Client: Which surface does this antibody Fv cover? Its target is a DUF1508 domain-containing protein from Bordetella hinzii.

Target: MPASTAVIPDRQESIMASWFELRRDGSGRYHFVLKDRHGETILTSNAYPSAAAAQAGIAAVQAHCTDGTCYLKEATGDGRCYFTLLQSDGKPIASSEVYGNEAARALAIQSLKDSGTTQDIRPAPAPAAARQTAVAMPAAAV

Starting Fv: VH: QVQLQESGPGLVAPSQSLSITCTVSGFSSTYPIDNWVRQPPGKGLEWLGMINVLGITRYNSALKSRLSISKDNSKSQVFLKMNSLHTDDTARYYCARRYKNYLAYWGQGTTVTVSS VL: DIVLTQSPASLSASVGETVTITCRASGNLDDDLAWYQQKQGKSPQLLVYYVDKLADGVPSRFSGSGSGTQYSLKINSLQPDDFGSYYCQHFDSLLTFGGGTKLEIK

The predicted pose of the binder on its target:
Amino acid sequence: MPASTAVIPDRQESIMASWFELRRDGSGRYHFVLKDRHGETILTSNAYPSAAAAQAGIAAVQAHCTDGTCYLKEATGDGRCYFTLLQSDGKPIASSEVYGNEAARALAIQSLKDSGTTQDIRPAPAPAAARQTAVAMPAAAV
Amino acid sequence: QVQLQESGPGLVAPSQSLSITCTVSGFSSTYPIDNWVRQPPGKGLEWLGMINVLGITRYNSALKSRLSISKDNSKSQVFLKMNSLHTDDTARYYCARRYKNYLAYWGQGTTVTVSS
Amino acid sequence: DIVLTQSPASLSASVGETVTITCRASGNLDDDLAWYQQKQGKSPQLLVYYVDKLADGVPSRFSGSGSGTQYSLKINSLQPDDFGSYYCQHFDSLLTFGGGTKLEIK
Repeated sequence: MPASTAVIPDRQESIMASWFELRRDGSGRYHFVLKDRHGETILTSNAYPSAAAAQAGIAAVQAHCTDGTCYLKEATGDGRCYFTLLQSDGKPIASSEVYGNEAARALAIQSLKDSGTTQDIRPAPAPAAARQTAVAMPAAAV
Repeated sequence: QVQLQESGPGLVAPSQSLSITCTVSGFSSTYPIDNWVRQPPGKGLEWLGMINVLGITRYNSALKSRLSISKDNSKSQVFLKMNSLHTDDTARYYCARRYKNYLAYWGQGTTVTVSS
Repeated sequence: DIVLTQSPASLSASVGETVTITCRASGNLDDDLAWYQQKQGKSPQLLVYYVDKLADGVPSRFSGSGSGTQYSLKINSLQPDDFGSYYCQHFDSLLTFGGGTKLEIK
């Protein structure tokens, strides 16, 4: 291990990490999404009245995503399918994207089980030009 | 705490239609996805279909052309209709409420006999 | 559609014996497998969910196991109240029951 005072995480985990995005909409409500390593959306939450409530929702995903009893399988009216992640008491946390078939949903459930414990929580990206200039924030470069 | 009770016609002639009502009672915060299951005499359980809180239905693929499930939320009732009855449709008919991916609450069932 | 094949279709056993009932699936169930008990003349009742979780009030002499396409229900030290029919069930857009296993007193 390097002698730096900063703890170096397992580099494989850092490179492969999925992440949460905490978003604020035009009405002042908050929600989160979970992204896979390719930037595709795995989960979208309901709206929350505050950033703190949305962050508690993220913690709920992290705490429940490895528990298979917390996955409610659902279908749309046209026969496509999705899932909703629940707390252990049955209260919904967040819903997946809509999939064309059950096999795709099954893969997405497994992906969430593998990646939903990520501690990487990001603000929503700014416009593309501002995002390019903000990528190397000094505090985050630790 | 959720209770379900089926009410049906008892005896129905072939080629006619079956209508069964499921009345749901109890103070529950469970997601109201309701299912119909039947059991012919001496045989196993056969799922017929379901209806969710939004009125979206799914049916057993082999039977779906003859089935219709609907509900009246104001009366806490779920309805099964089956057209073009045959004697093989003789069975005990249950309504059941899904909790997550499982049928956690069942009615007592009502027997329907299809005979001339 | 997933097909569930239970075996045996029936069996006879004595009080105090241990029995095992199996459920084989035509495809991977991803652990969404439940067991129901139906006593003579009664409605089915949820017994086991998510392979091995006991429903409320179910005695610990019942246990579920399995993964993928093979699942089992084991009943240790049979009691008189355990005789009846047992069904496995899967849900993945449609709901499917196994054919059932009738457990009779010898």

Consultant: It covers the target stretch from G68 to G77, the region from L86 to P92, and a helical face bearing E102 and R105. Heavy chain (HC) and light chain (LC) are each numbered sequentially. All structures here are modeled, so every effect on binding is a prediction.

Client: With this Fv as the template, what does HC Y99T/LC L29I do?

Consultant: HC Y99, in CDR-H3, grazes target S88, D89 and G90, while LC L29 has no lasting contact. The variant scores below the template. Neither new residue engages the target, and threonine may be too short to reach that loop.

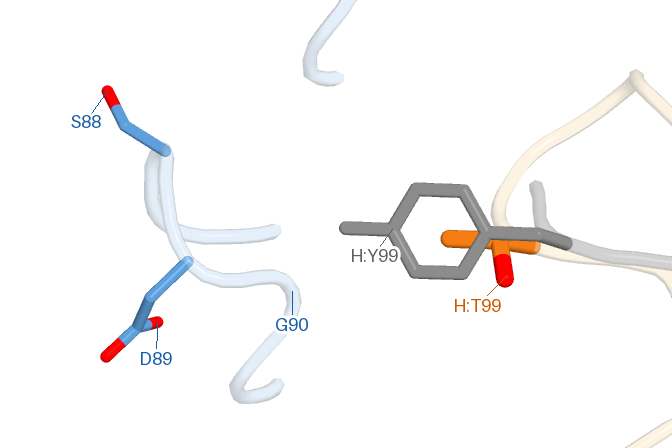
HC Y99T near target S88, D89 and G90, with the old side chain gray, the new one orange and the target blue. Throughout, dashed lines are the polar contacts of just the one model drawn; the discussion ignores those that don't recur across predictions.

Client: And HC R98D/Y99R?

Consultant: HC R98 brushes target L72 and K73, next to Y99's light loop contact. The pair is computed to be unfavorable. D98 only skims L72, R99 makes no stable contact, and LC D92 loses its salt bridge to target K73. Both replacements for Y99 lose the loop, suggesting its ring is useful.

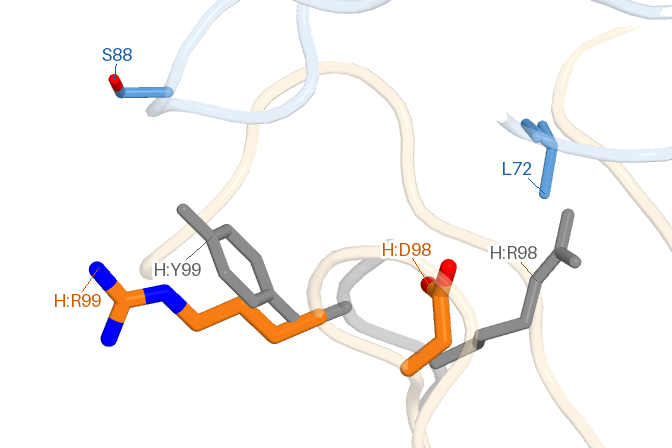
HC R98D/Y99R with target L72 and S88.

Client: What about HC N101Y/LC K53Q?

Consultant: HC N101 hydrogen-bonds to the backbone of target Y71 and K73, and LC K53 rests against target T69. These changes are predicted to diminish binding sharply. No reliable docking emerges, though tyrosine could be too bulky so near the target backbone.

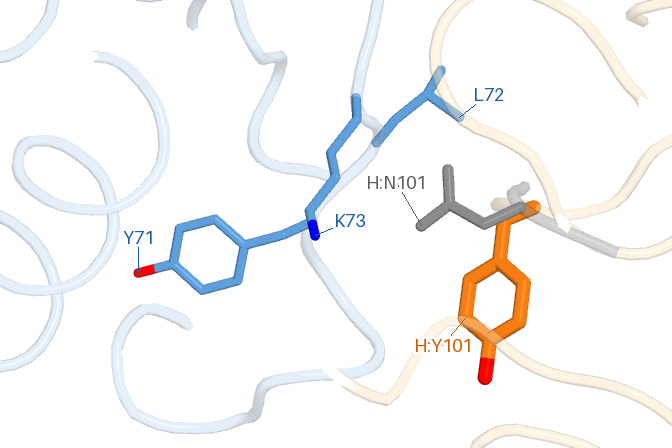
HC N101Y beside target Y71, L72 and K73.

Client: How does LC Y50L/S93D fare?

Consultant: LC Y50 lies over target G68 and T69 and hydrogen-bonds to K113; LC S93 hydrogen-bonds to target E102 and R105. The variant falls far below the template, its placement uncertain. Leucine lacks the flat ring and hydroxyl, and aspartate may repel E102.

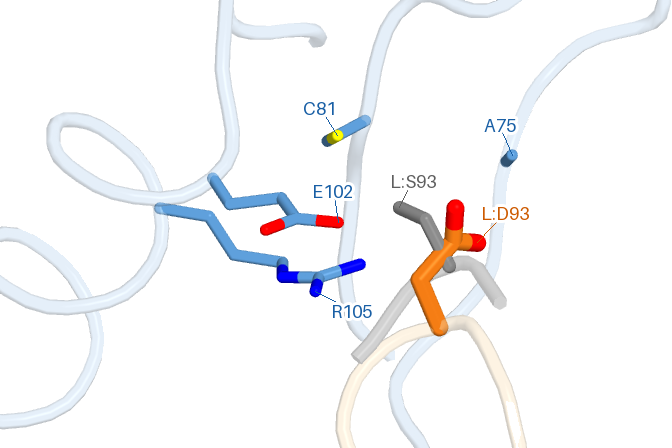
LC S93D with target A75, C81, E102 and R105.

Client: What happens with HC N101E/LC D32N?

Consultant: HC N101 has its backbone hydrogen bonds, and LC D32 forms a salt bridge with target K73. The changes are predicted to destabilize the complex severely, leaving no trustworthy arrangement. Neutral asparagine cannot keep that bridge, and glutamate may sit poorly near backbone carbonyls.

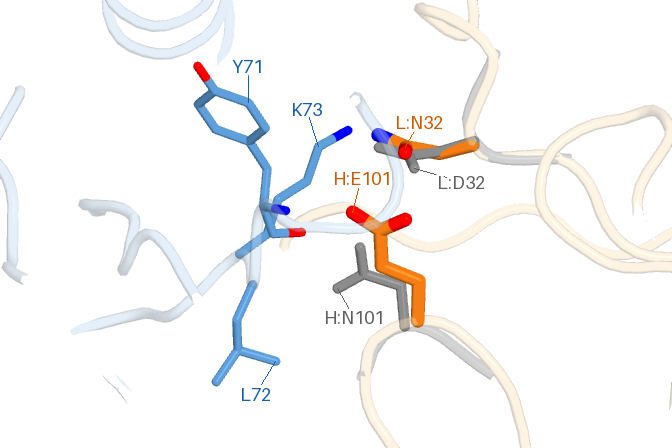
HC N101E/LC D32N near target Y71, L72 and K73.

Client: And HC N101D/LC Y49N?

Consultant: Alongside the same N101 bonds, this involves LC Y49, a framework residue grazing target T69. The result is computed to be highly unfavorable, with the binding mode unresolved. Aspartate keeps asparagine's size but trades a hydrogen-bond donor for negative charge; losing the tyrosine could also matter.

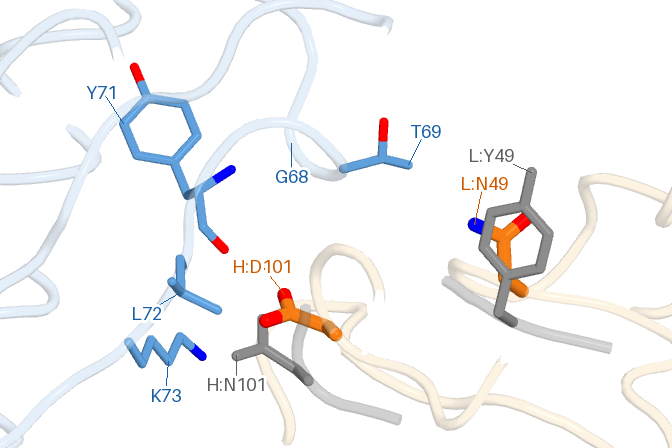
HC N101D/LC Y49N with target G68, T69, Y71, L72 and K73.

Client: What does HC R58Y/K100F do?

Consultant: HC R58, in CDR-H2, skims target A75. HC K100 hydrogen-bonds to the backbone of target T69 and leans on L86. This variant scores far below the template and has no dependable docked position. A rigid phenyl ring probably cannot replace lysine's flexible chain and donor tip, although R58Y may contribute.

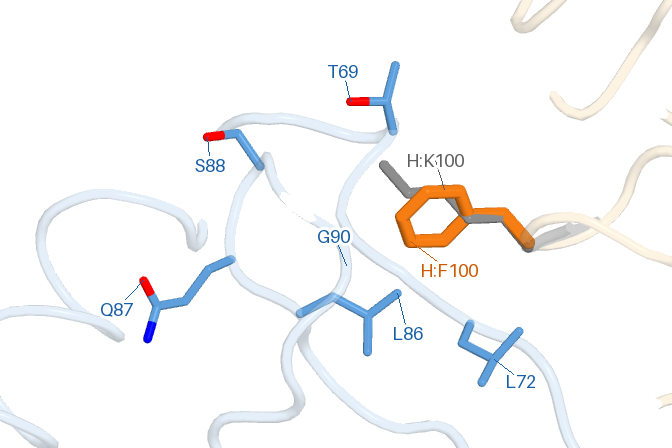
HC K100F amid target T69, L72, L86, Q87, S88 and G90.

Client: How about HC Y31W/N101Y?

Consultant: HC Y31, in CDR-H1, sits against target P92 and hydrogen-bonds to the G90 backbone, while N101 holds the Y71 and K73 backbone. The pair is predicted to diminish binding greatly. The model cannot place the Fv with confidence, and N101Y may again cause crowding, so tryptophan's own effect is unclear.

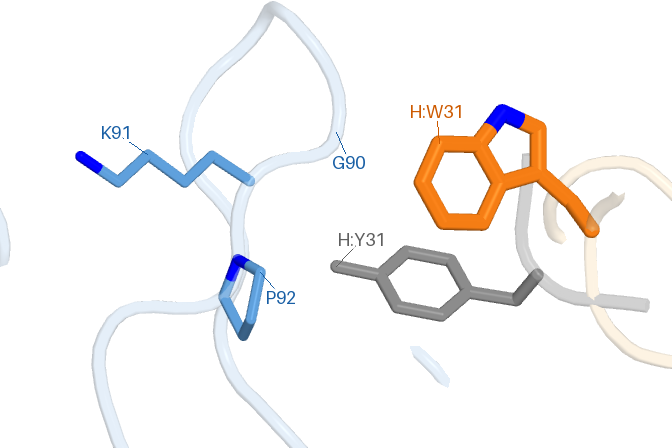
HC Y31W near target G90, K91 and P92.

Client: And HC S29L/Y102W?

Consultant: Neither HC S29 nor HC Y102 touches the target consistently. The changes are computed to be favorable, and this becomes the template. L29 brushes target D89, G90 and K91, and W102 settles against T69, so the larger side chains plausibly fill unused space. HC I33 also gains contact with target L72, HC R58 with A75, and HC Y99 hydrogen-bonds to the S88 backbone. LC D92 loses its K73 bridge, and LC S93 its E102 bond.

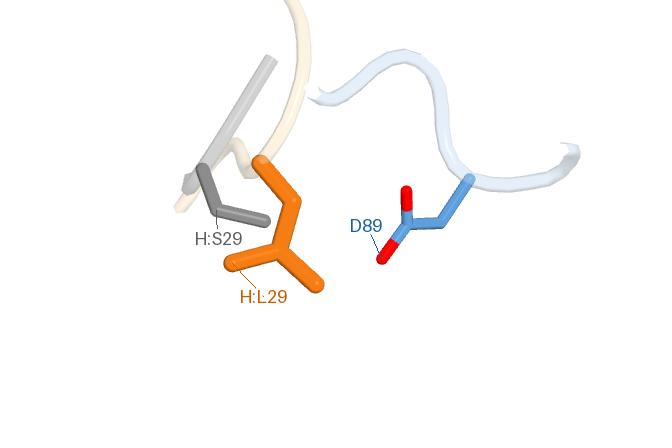
HC S29L beside target D89.

Client: On that template, what does HC I33T/N101D do?

Consultant: Both HC residues now lie against target L72, and N101 hydrogen-bonds to the Y71 backbone. The variant is predicted to destabilize the complex heavily, with no credible docking. Threonine offers leucine less hydrophobic surface, and aspartate may again be unwelcome by the backbone.

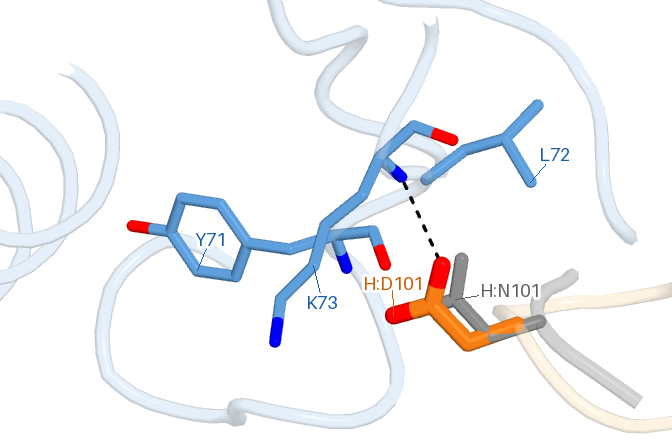
HC N101D with target Y71, L72 and K73.

Client: What about HC R98K/LC D30Y?

Consultant: HC R98 presses on target L72, and LC D30, in CDR-L1, grazes K73. Together the changes are predicted to boost binding, and both enter the template. K98 only brushes L72 and K73, but Y30 spreads across target E102, A103 and A106. Covering small helical alanines with a ring, while removing an acid near E102, is a plausible explanation.

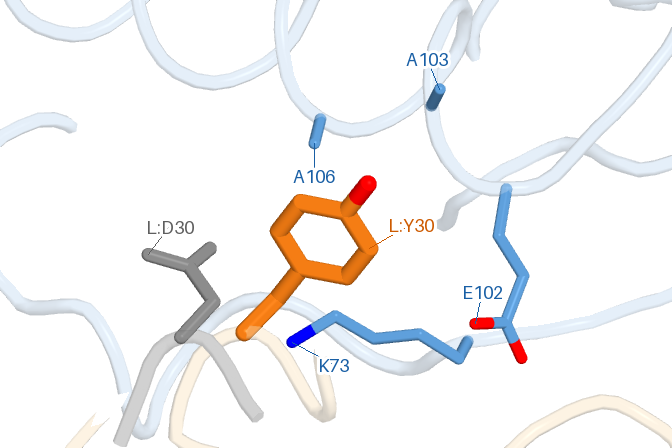
LC D30Y with target K73, E102, A103 and A106.

Client: How does LC Y49W/S93R compare?

Consultant: LC Y49 skims target T69, and LC S93 now nestles against E74 and A75. This scores below the template. W49 meets T69 more fully and R93 reaches target G79 and C81, but LC K53 loses T69 and HC K100 stops leaning on S88. The extra bulk may displace useful neighbors.

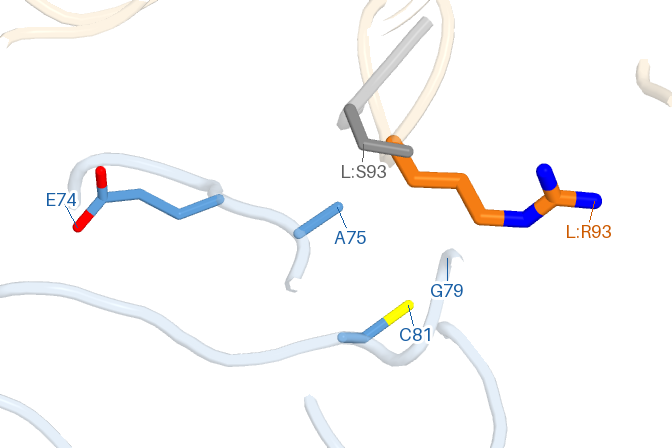
LC S93R among target E74, A75, G79 and C81.

Client: And HC T30S/N101G?

Consultant: HC T30 lightly contacts target K91 and P92. HC N101 hydrogen-bonds to the Y71 and K73 backbone and rests on L72. The variant is predicted to stabilize the complex and becomes the template. S30 keeps its light contacts, while G101 gives up the bonds and just grazes L72. HC K100 gains target C70 and G90, and LC D92 meets K73. Glycine may let CDR-H3 settle closer where bulky or acidic residues fit poorly, though its effect is not isolated.

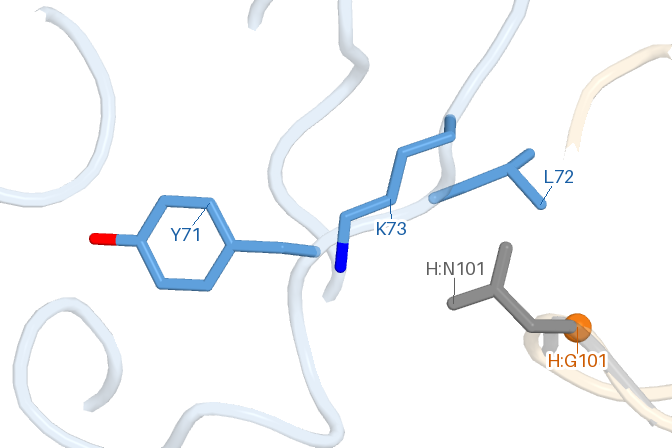
HC N101G beside target Y71, L72 and K73.

Client: What does HC K98R/LC F91Y do?

Consultant: HC K98 grazes target L72, and LC F91 has no persistent contact. The variant scores about level with the template, which stays. R98 brushes L72 and K73, Y91 remains disengaged, and HC K100 loses its hydrogen bond to the target S88 backbone. This hints that the earlier gain owes more to LC D30Y than to HC R98K.

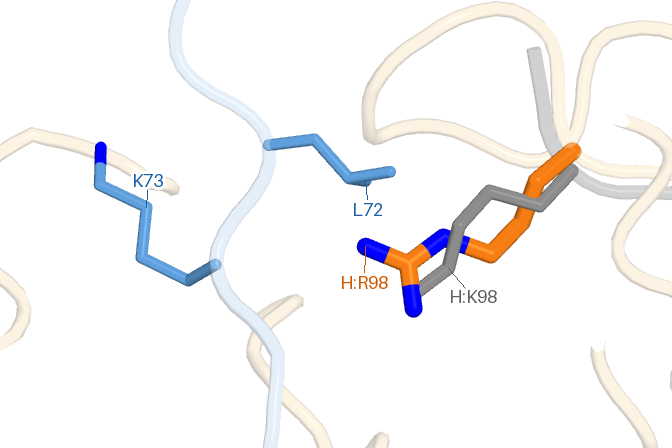
HC K98R near target L72 and K73.

Client: Which design is best overall?

Consultant: The one carrying HC S29L/T30S/R98K/N101G/Y102W and LC D30Y. It scores far above the starting Fv, with a confidently modeled interface.

Final Fv: VH: QVQLQESGPGLVAPSQSLSITCTVSGFSLSYPIDNWVRQPPGKGLEWLGMINVLGITRYNSALKSRLSISKDNSKSQVFLKMNSLHTDDTARYYCARKYKGWLAYWGQGTTVTVSS VL: DIVLTQSPASLSASVGETVTITCRASGNLYDDLAWYQQKQGKSPQLLVYYVDKLADGVPSRFSGSGSGTQYSLKINSLQPDDFGSYYCQHFDSLLTFGGGTKLEIK

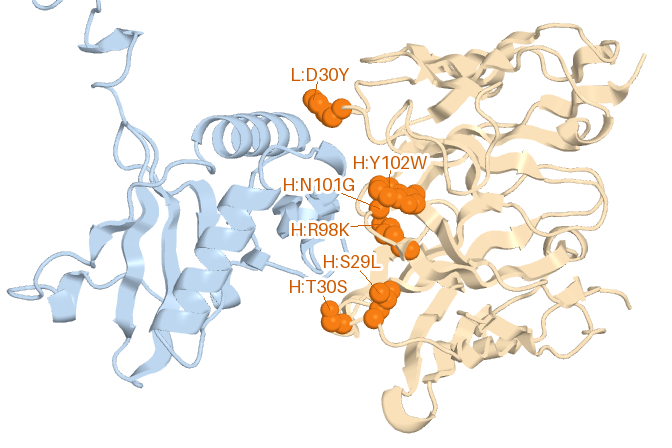
The final complex, with the target pale blue, the binder pale orange and side chains differing from the start as orange spheres.

Client: So what does this target want from a binder?

Consultant: The predictions favor aromatics around target T69, supplied by HC W102, LC Y49 and LC Y50, and hydrophobic cover for target L72 from HC Y31 and I33. They favor tyrosine at HC 99 and flexible lysine at HC 100 for the target S88 loop, and a ring at LC 30 against the target helix. Acidic LC D32 and D92 pair with target K73 and R105, although D92 also lies near the like-charged E102.

Small residues appear best at LC 93 and HC 101, where the top design has serine and glycine. The predictions argue against bulk or negative charge at either position, and against removing HC Y99, HC K100, LC D32 or LC Y50. Because every variant pairs two changes, these individual preferences remain inferences.